Designing a minibinder against an AraC family transcriptional regulator

The surface this binder covers is made of two helical regions, the strands beside them and a few loops, with aromatic and aliphatic side chains lying among charged ones. It belongs to an AraC family transcriptional regulator from Polycladospora coralii, and the sequence used may be just one domain of that protein.

Target: MNGKITTIENFKLIGLGWTGPYEAAARGDIVKVWKNFFSRLPEIAGIVEKNVYYAPFHSRKTDFTYYVGVKTEADVQVPTGLIQLAIPVQQYAMFTHQGPMSQVEQSYLQAWEWMKEQKLDKDVSVLTLERYDHRFHPIHDEAESETNEYEIYIPVQKRE

Starting binder: MEKEIFKFDRKDFEITVTRDEDGYASIYIRYKGKKKPVGKDLKTDEAYDLLRILFIYLFNFFK

The two are predicted to dock like this:
Amino acid sequence: MNGKITTIENFKLIGLGWTGPYEAAARGDIVKVWKNFFSRLPEIAGIVEKNVYYAPFHSRKTDFTYYVGVKTEADVQVPTGLIQLAIPVQQYAMFTHQGPMSQVEQSYLQAWEWMKEQKLDKDVSVLTLERYDHRFHPIHDEAESETNEYEIYIPVQKRE
Amino acid sequence: MEKEIFKFDRKDFEITVTRDEDGYASIYIRYKGKKKPVGKDLKTDEAYDLLRILFIYLFNFFK
């Protein structure tokens, strides 16, 4: 798996956040976050990328924080009960996962190996992003389809 | 020498993360008595990111 180095300018997401232990994800809590987000999606104005969804995350020893949202214009009013997340300008190593979602761990392993070969270090102070578009819908599409694709953005440290 | 830094166990399976003295992590799955590595020689943050993926898709992982 080969990466692409790209810089994404700062942007805003409106959506939902979740923090919980890993076993809560296995019980379906991440699926619930997506379903709740899609049920609230019609309330969000100023969407810049139609049918594109971002999931920033940060993983820790016993739990992780996970967001789901859409990119919006900067001055959109945030509906009650939803959150706004500011994503700073950042350089990423971008990778495309292709295939069943049960194989995503292999894509991350290959992505980290590619970064190691390129002498790129992850910036652990910046959220990793997952980007979903028409190639795979997190709720409506079959997770085990061989044709699924989505993008992984691993933040890279600035070189001095 | 490796130290266990995360463990999740259930009746038939177990997920563990270990970390060696150099700070590198490994992830293992034990299922029905068989232990196999999922990832080895990872940075600690990479191991946690891999836990996220395994637990999001855990039931699909064993289909």
């Amino acid at each position: 798996m080969n990466g692409k180095i790209t810089t994404i300018e700062n942007f805003k997401l409106i959506g939902l956040g979740w923090t919980g232990p890993y076993e809560a994800a296995a019980r379906g809590d991440i699926v619930k976050v997506w379903k709740n987000f899609f049920s609230r999606l019609p309330e969000i104005a100023g969407i810049v990328e139609k049918n594109v969804y971002y999931a920033p995350f940060h993983s820790r020893k016993t739990d992780f924080t996970y967001y789901v949202g859409v990119k919006t214009e900067a001055d959109v009013q945030v509906p009650t009960g939803l959150i706004q997340l500011a994503i700073p300008v950042q350089q990423y190593a971008m990778f495309t996962h292709q295939g069943p979602m049960s194989q995503v761990e292999q894509s991350y392993l290959q992505a980290w190996e590619w970064m190691k070969e390129q002498k790129l270090d992850k910036d652990v102070s910046v959220l990793t992003l997952e980007r979903y578009d028409h190639r795979f819908h997190p709720i409506h599409d079959e997770a085990e389809s061989e044709t699924n694709e989505y993008e992984i953005y691993i933040p890279v440290q600035k070189r001095e | 020498m490796e130290k266990e830094i995360f463990k999740f166990d259930r009746k038939d399976f177990e997920i563990t993360v270990t970390r060696d003295e150099d700070g590198y992590a490994s992830i293992y799955i034990r299922y029905k008595g068989k232990k196999k590595p999922v990832g080895k020689d990872l940075k600690t943050d990479e191991a946690y990111d891999l836990l996220r993926i395994l637990f999001i898709y855990l039931f699909n992982f064993f289909k």

The 63-residue binder has four strands and a C-terminal helix. That helix makes most of the starting contacts, with a few more coming from the first and fourth strands and a loop. Every structure and outcome here is computed, and nothing has been measured. Each trial applies several substitutions to the best design so far and is compared with it.

Trial 1. It seems that the F8E, G39Q, L42K and R52Q variant is predicted to bind far less strongly than the starting design. Originally, binder Phe8 rests on target Glu23, Leu42 on target Trp112, and Arg52 lies against target Phe57 and Phe64 while forming a salt bridge with Glu130. The variant cannot be placed reliably on the target. Putting charges in place of hydrophobic side chains, and neutralizing the arginine, are both plausible causes.

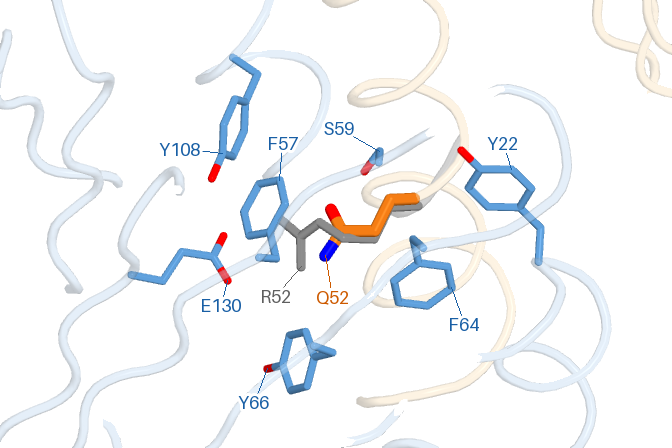
R52Q among target Phe57, Phe64 and Glu130, with the old side chain in gray, the new one in orange and target residues in blue. Throughout, dashed lines are the polar contacts of just the one model drawn; the text goes by what most predictions agree on, which may be fewer bonds.

Trial 2. V38I, L42F, Y48Q and I56V together are predicted to make a much worse binder. Binder Val56 keeps target Ile30 but no longer reaches Phe64. Yet binder Phe42 adds target Leu109, and Gln48 keeps the tyrosine's contacts while adding hydrogen bonds to the backbone of target Ser59 and Lys61. The contacts do not explain so large a drop.

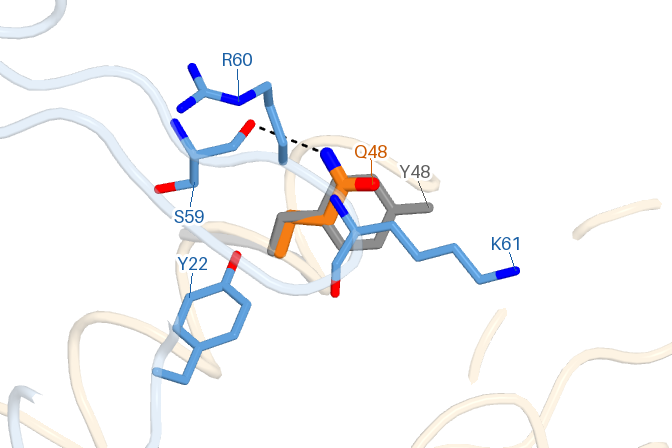
Y48Q beside target Tyr22, Ser59, Arg60 and Lys61.

Trial 3. L50F, F55D, L58K and N60H likely disfavor complex formation, by a wide computed margin. Binder Phe55 lay on target Tyr22 and Glu23; Asp55 keeps Tyr22 but shifts toward Ala25, and binder Phe6 leaves Tyr22. Replacing a ring with a carboxylate near Glu23 may be costly. Binder Phe50 gains target Leu109 and Lys58 pairs with target Glu105, apparently without compensating.

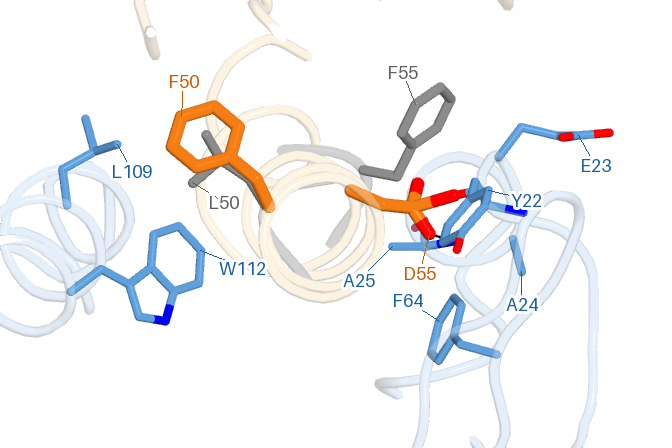
F55D and L50F with target Tyr22, Glu23, Ala25, Leu109 and Trp112.

Trial 4. From what the model says, F6L, E46R, I56V and F61Y likely diminish binding. Binder Leu6 moves from target Tyr22 to Lys61, although Phe8 now meets Tyr22. Binder Arg46 still lies on target Trp112, but Leu50 loses that ring, and Val56 retains the isoleucine's partners. Disturbed packing around the target's aromatic rings may account for the decline.

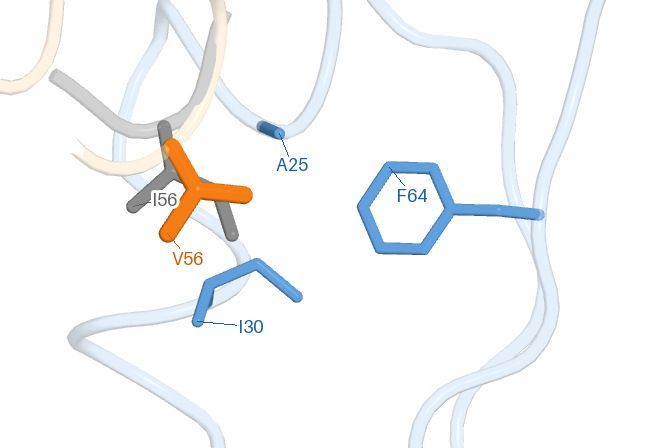
I56V near target Ala25, Ile30 and Phe64.

Trial 5. The V38R, G39W and Y57E variant seems, in the prediction, to bind about as strongly as the best design so far. Binder Trp39 fills space against target Glu105 and Leu109, whereas Glu57 only grazes target Met101, where the tyrosine sat, and Leu42 loses target Trp112. Gains and losses may cancel, and the starting design stays.

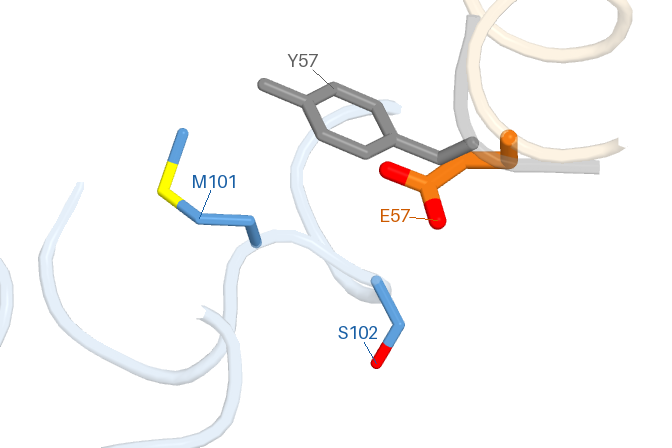
Y57E next to target Met101 and Ser102.

Trial 6. With D45M, Y48A and R52W, the prediction is a much worse binder. Binder Met45 and Trp52 cannot make the former salt bridges to target Lys122 and Glu130, and Ala48 only brushes the Ser59 and Arg60 side of the target. The binder shifts, with Trp52 leaving target Phe57 and reaching Pro21, Tyr22 and Ala25. The indole may be too bulky for the arginine's place.

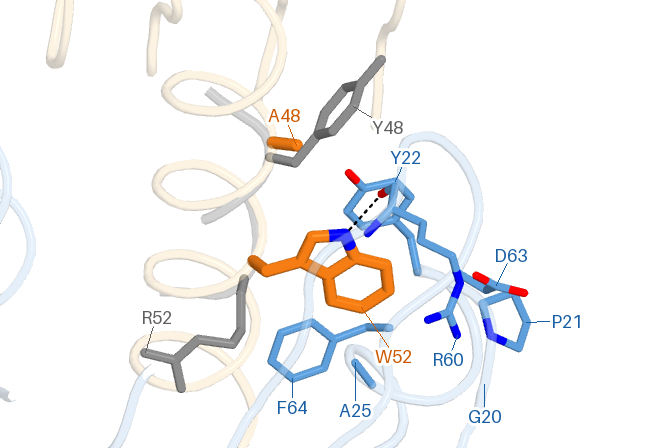
R52W and Y48A with target Pro21, Tyr22, Ala25, Arg60 and Phe64.

Trial 7. I5Y, F6M, Y48A and L50V are expected to disfavor complex formation. Binder Met6 trades target Tyr22 for Thr62. Binder Ala48 loses target Lys61, which Tyr5 now meets, and Val50 keeps target Trp112 but not Glu105. The smaller side chains at 48 and 50 probably cover the target less completely.

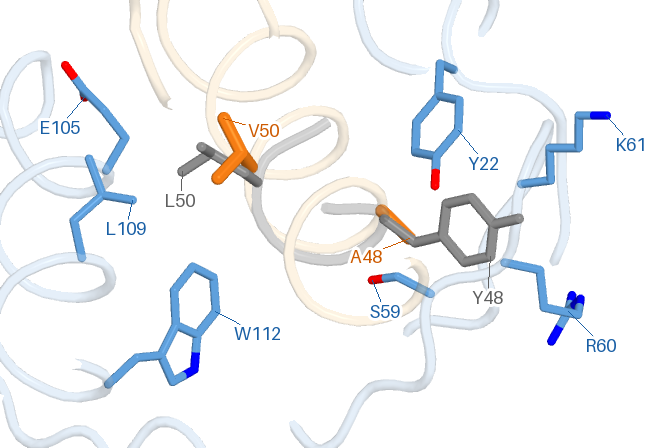
Y48A and L50V with target Tyr22, Ser59, Arg60, Lys61, Glu105 and Trp112.

Trial 8. According to the model, Y48F, R52K, I53V and I56K likely have little effect on binding. Binder Phe48 and Val53 preserve their predecessors' contacts, and Lys52 keeps the salt bridge to target Glu130. Binder Lys56 exchanges packing on target Ile30 and Phe64 for hydrogen bonds to Tyr66 and Tyr132, suggesting that this spot accepts a polar group. The starting design remains the best so far.

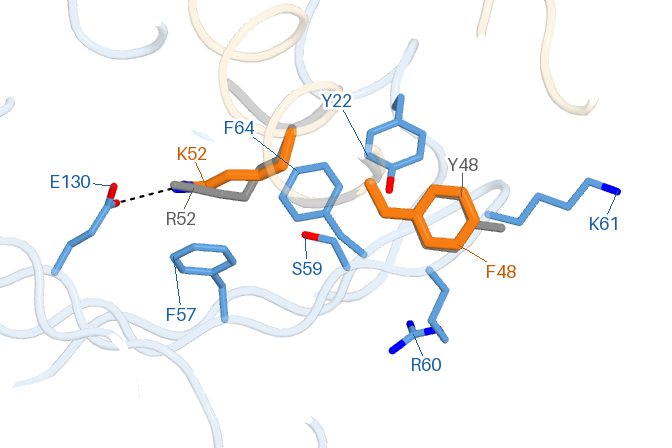
R52K and Y48F with target Phe57, Ser59, Arg60, Phe64 and Glu130.

Trial 9. It seems that the Y48F, I56Q and L58N variant has stronger predicted binding, and it becomes the best design so far. Binder Leu58 rested on target Ala26; Asn58 instead hydrogen-bonds to target Glu105 and the backbone of Ser102, and Leu54 also meets Glu105. Binder Phe48 keeps its contacts, while Gln56 touches the target only lightly. The amide at 58 is a plausible source of the gain, though it is not tested alone.

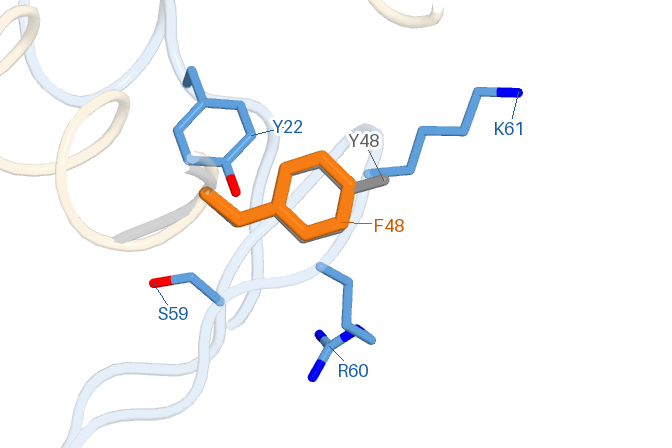
Y48F against target Tyr22, Ser59, Arg60 and Lys61.

Trial 10. T18I, Q56M, Y57H and F61K probably amount to a neutral change in predicted binding, and are not kept. Binder Met56 settles against target Ile30, Phe64 and Tyr66, and His57 against Met101 and Val104. Binder Lys61 gives up the phenylalanine's packing on target Ser102 and Glu144, and position 18 lies off the interface. Restoring a hydrophobic residue at 56 brings no net benefit in this company.

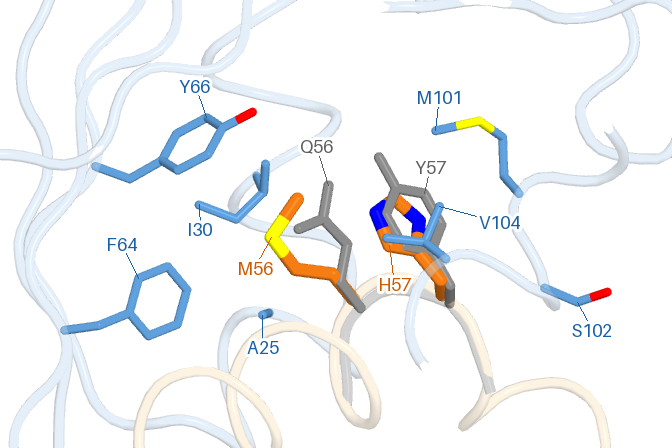
Q56M and Y57H with target Ile30, Phe64, Tyr66, Met101 and Val104.

Trial 11. E2D, D9E, L54F and F61K are predicted to favor complex formation, and all are carried forward in the new best design so far. Binder positions 2 and 9 have no steady partner, Phe54 lies on target Glu105 as the leucine did, and Lys61 merely grazes target Ser102. Binder Leu42 gains target Leu109 and Asn58 packs against Ser102, while Phe48 loses its backbone hydrogen bond to target Tyr22. The larger ring at 54 may help, but the contacts give no clear explanation.

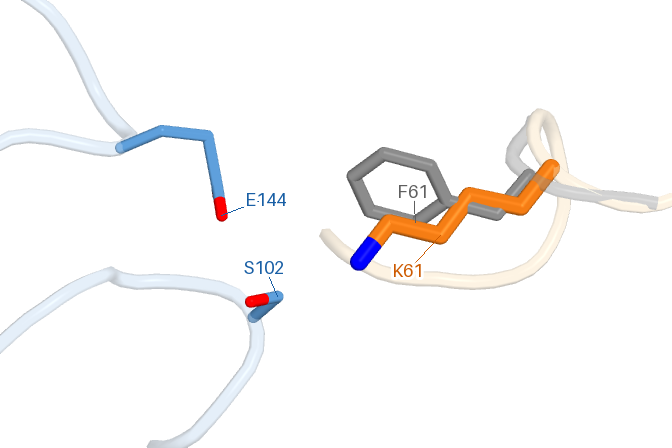
F61K near target Ser102 and Glu144.

Trial 12. From what the model says, K43R, L50S, R52M and F54Y likely weaken binding. Binder Arg43 loses the lysine's salt bridge to target Asp121. Binder Met52 packs widely among the target's aromatic rings but cannot pair with Glu130, and Ser50 keeps target Trp112 while losing Glu105 and Leu109. Added hydrophobic contact at 52 does not appear to repay these losses.

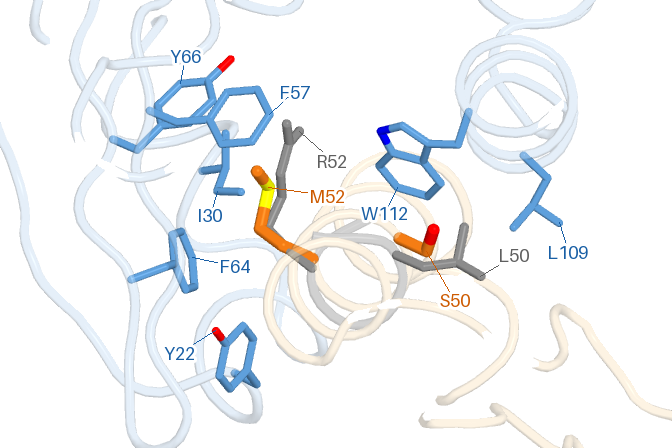
R52M and L50S with target Tyr22, Phe57, Phe64, Tyr66, Leu109 and Trp112.

Trial 13. The F48Q, L50A, F55Y and N58Y variant seems, by computation, to bind far less strongly. Binder Ala50, like serine, reaches only target Trp112. Binder Tyr58 loses the asparagine's hydrogen bonds to target Ser102 and Glu105, and Asn60 loses its bond to the backbone of target Ala26. Binder Gln48 and Tyr55 keep the old packing partners, so the contacts point more toward positions 50 and 58.

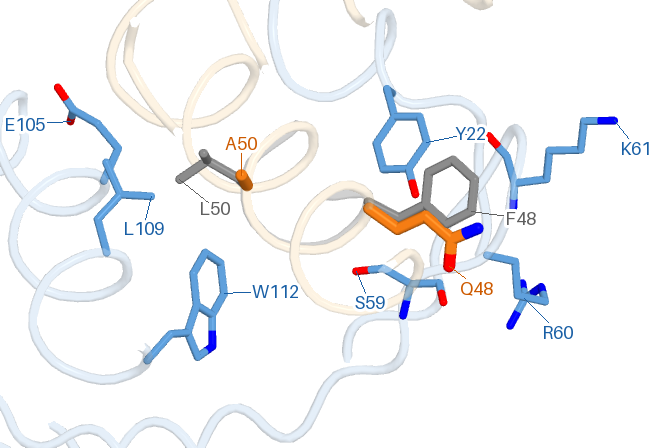
F48Q and L50A with target Ser59, Arg60, Lys61, Glu105, Leu109 and Trp112.

Trial 14. R30E, T44V and R52K are probably neutral for predicted binding, and are not kept. Binder positions 30 and 44 make no lasting contact. Lys52 retains the arginine's partners, including target Glu130, and adds Tyr66. Both residues offer a long hydrocarbon stem for the rings and a positive tip for the glutamate.

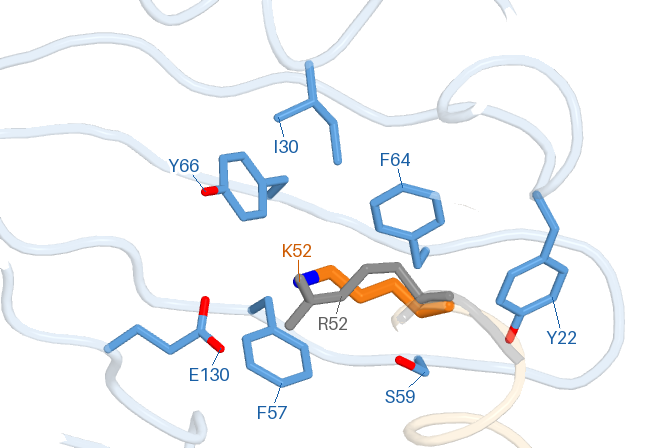
R52K among target Tyr22, Phe57, Phe64, Tyr66 and Glu130.

Trial 15. F6M, E46N, D49E and L51Y likely leave complex formation unaffected in the model, so the best design so far stands. Binder Met6 and Tyr51 stay on target Tyr22, and Asn46 hydrogen-bonds to target Trp112 and Lys122. Binder Glu49 adds a bond to the backbone of target Ser59 but loses the salt bridge to Lys122. Binder Arg52 also lets go of target Glu130, so that pairing appears dispensable in some settings.

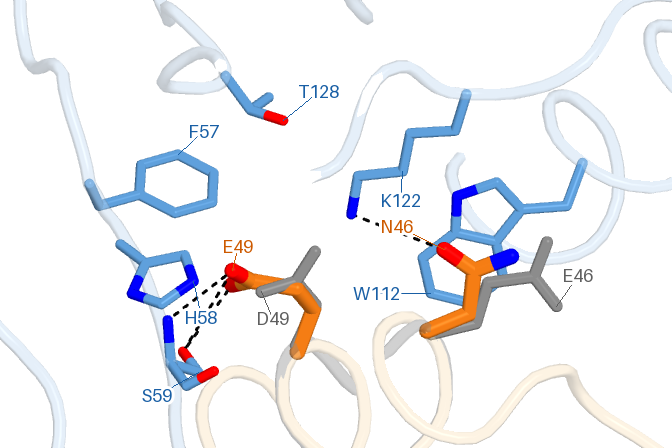
D49E and E46N with target Phe57, Ser59, Trp112 and Lys122.

Trial 16. The model indicates that V38G, E46D, R52K and N60D greatly diminish binding. Binder Asp60 loses the asparagine's hydrogen bond to the backbone of target Ala26, perhaps because a carboxylate has no hydrogen to donate. Binder Asp46 takes over target Lys122 from Asp45, and Gly38, which hardly contacts the target, may loosen its strand. Lys52 behaves as it did in trial 14, making it a less likely cause.

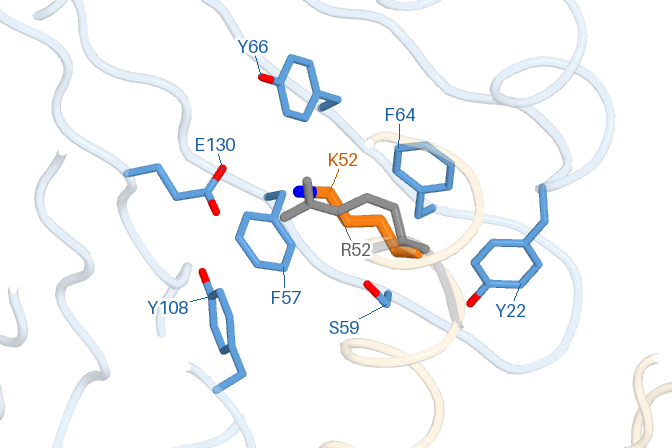
R52K with target Phe57, Phe64, Tyr66, Tyr108 and Glu130.

Trial 17. It seems that the T16R, R52K and K63L variant matches the best design so far in predicted binding, without replacing it. Binder positions 16 and 63 are clear of the target, and Lys52 again pairs with target Glu130. Binder Leu42, Phe54 and Gln56 lose contact with target Leu109, Glu105 and Ile30 respectively, at no evident cost.

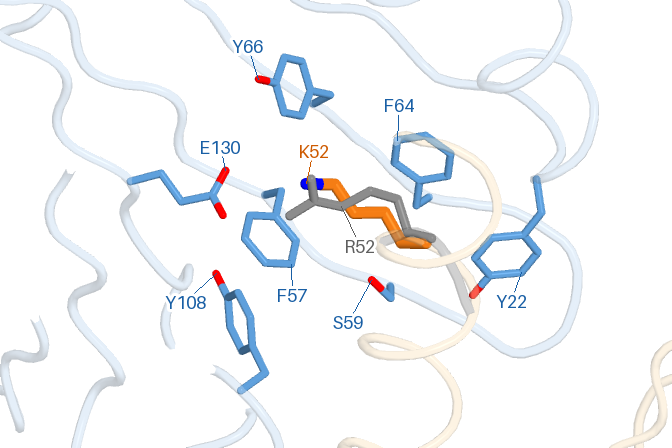
R52K beside target Tyr22, Phe57, Phe64 and Glu130.

Trial 18. L42K, Y57N, F59Y and K61I give what is predicted to be a much worse binder. Binder Lys42 leaves target Trp112 and only skims Leu109, and Asn57 keeps target Met101 but loses Val104. Binder Tyr59 extends to target Arg27 and Gly28, but Asn58 and Asn60 lose their bonds to the target backbone. L42K also appears in trial 1, which suggests that a charge suits this hydrophobic patch poorly.

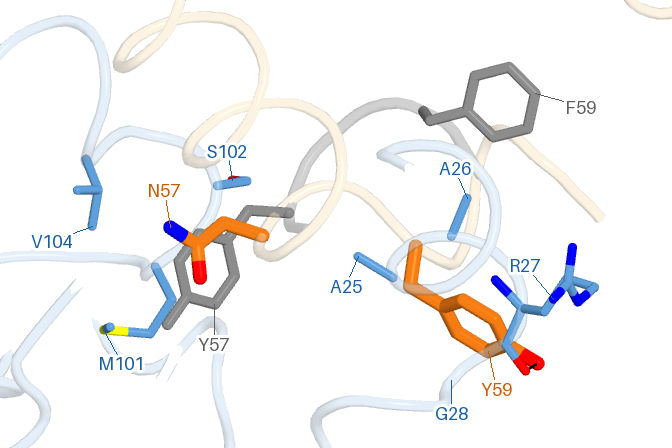
Y57N and F59Y with target Ala26, Arg27, Gly28, Met101 and Val104.

Trial 19. K3E, S26N and P37V are expected to leave complex formation about the same, and are not kept. None of these binder strand positions holds a steady contact before or after. Elsewhere, binder Phe55 regains a backbone hydrogen bond with target Ala26, while Leu42 and Phe54 lose target Leu109 and Glu105.

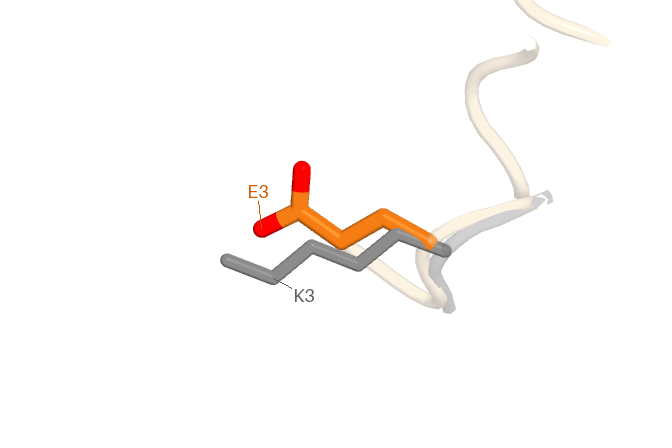
K3E, with no target residue close enough to be drawn.

The best design overall comes from trial 11 and carries E2D, D9E, Y48F, L54F, I56Q, L58N and F61K. Its interface is modelled with confidence, and it is predicted to bind far better than the start.

Final binder: MDKEIFKFERKDFEITVTRDEDGYASIYIRYKGKKKPVGKDLKTDEAFDLLRIFFQYNFNKFK

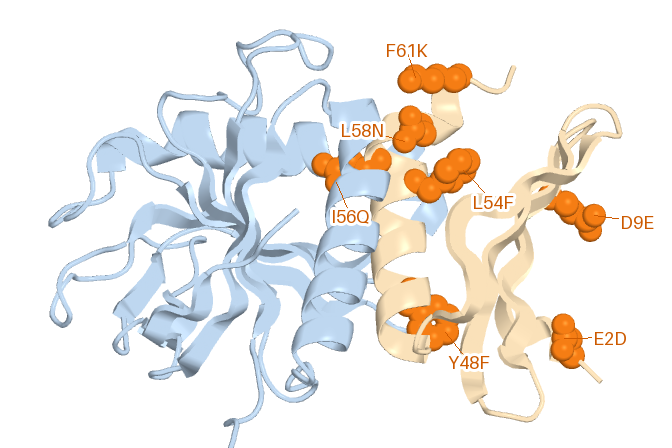
The whole final complex, with the target in pale blue, the binder in pale orange and side chains that differ from the start as orange spheres.

What this target wants has to be inferred from grouped substitutions. The predictions favor a helix with an aromatic ring at binder position 48 against target Ser59 to Lys61, and another at 55 against target Tyr22 and Glu23. They favor leucines at binder positions 42 and 50 over target Leu109 and Trp112, and a branched hydrophobic residue at 53 against target Val104 and Tyr108. Binder position 52 suits arginine or lysine, lying along target Phe57 and Phe64 toward Glu130.

Around this core, the predictions favor binder Lys43 facing target Asp121, Asp45 facing target Lys122, and an acidic residue at 49 bonding to target Ser59. Asparagines at binder positions 58 and 60 suit the target backbone at Ser102 and Ala26. Positions 56 and 57 appear more forgiving. The changes to avoid, each seen only in variants with weaker predicted binding, are a charge at 42 or 55, alanine or glutamine at 48, replacing Leu50 or Asn60, and removing the positive charge at 52.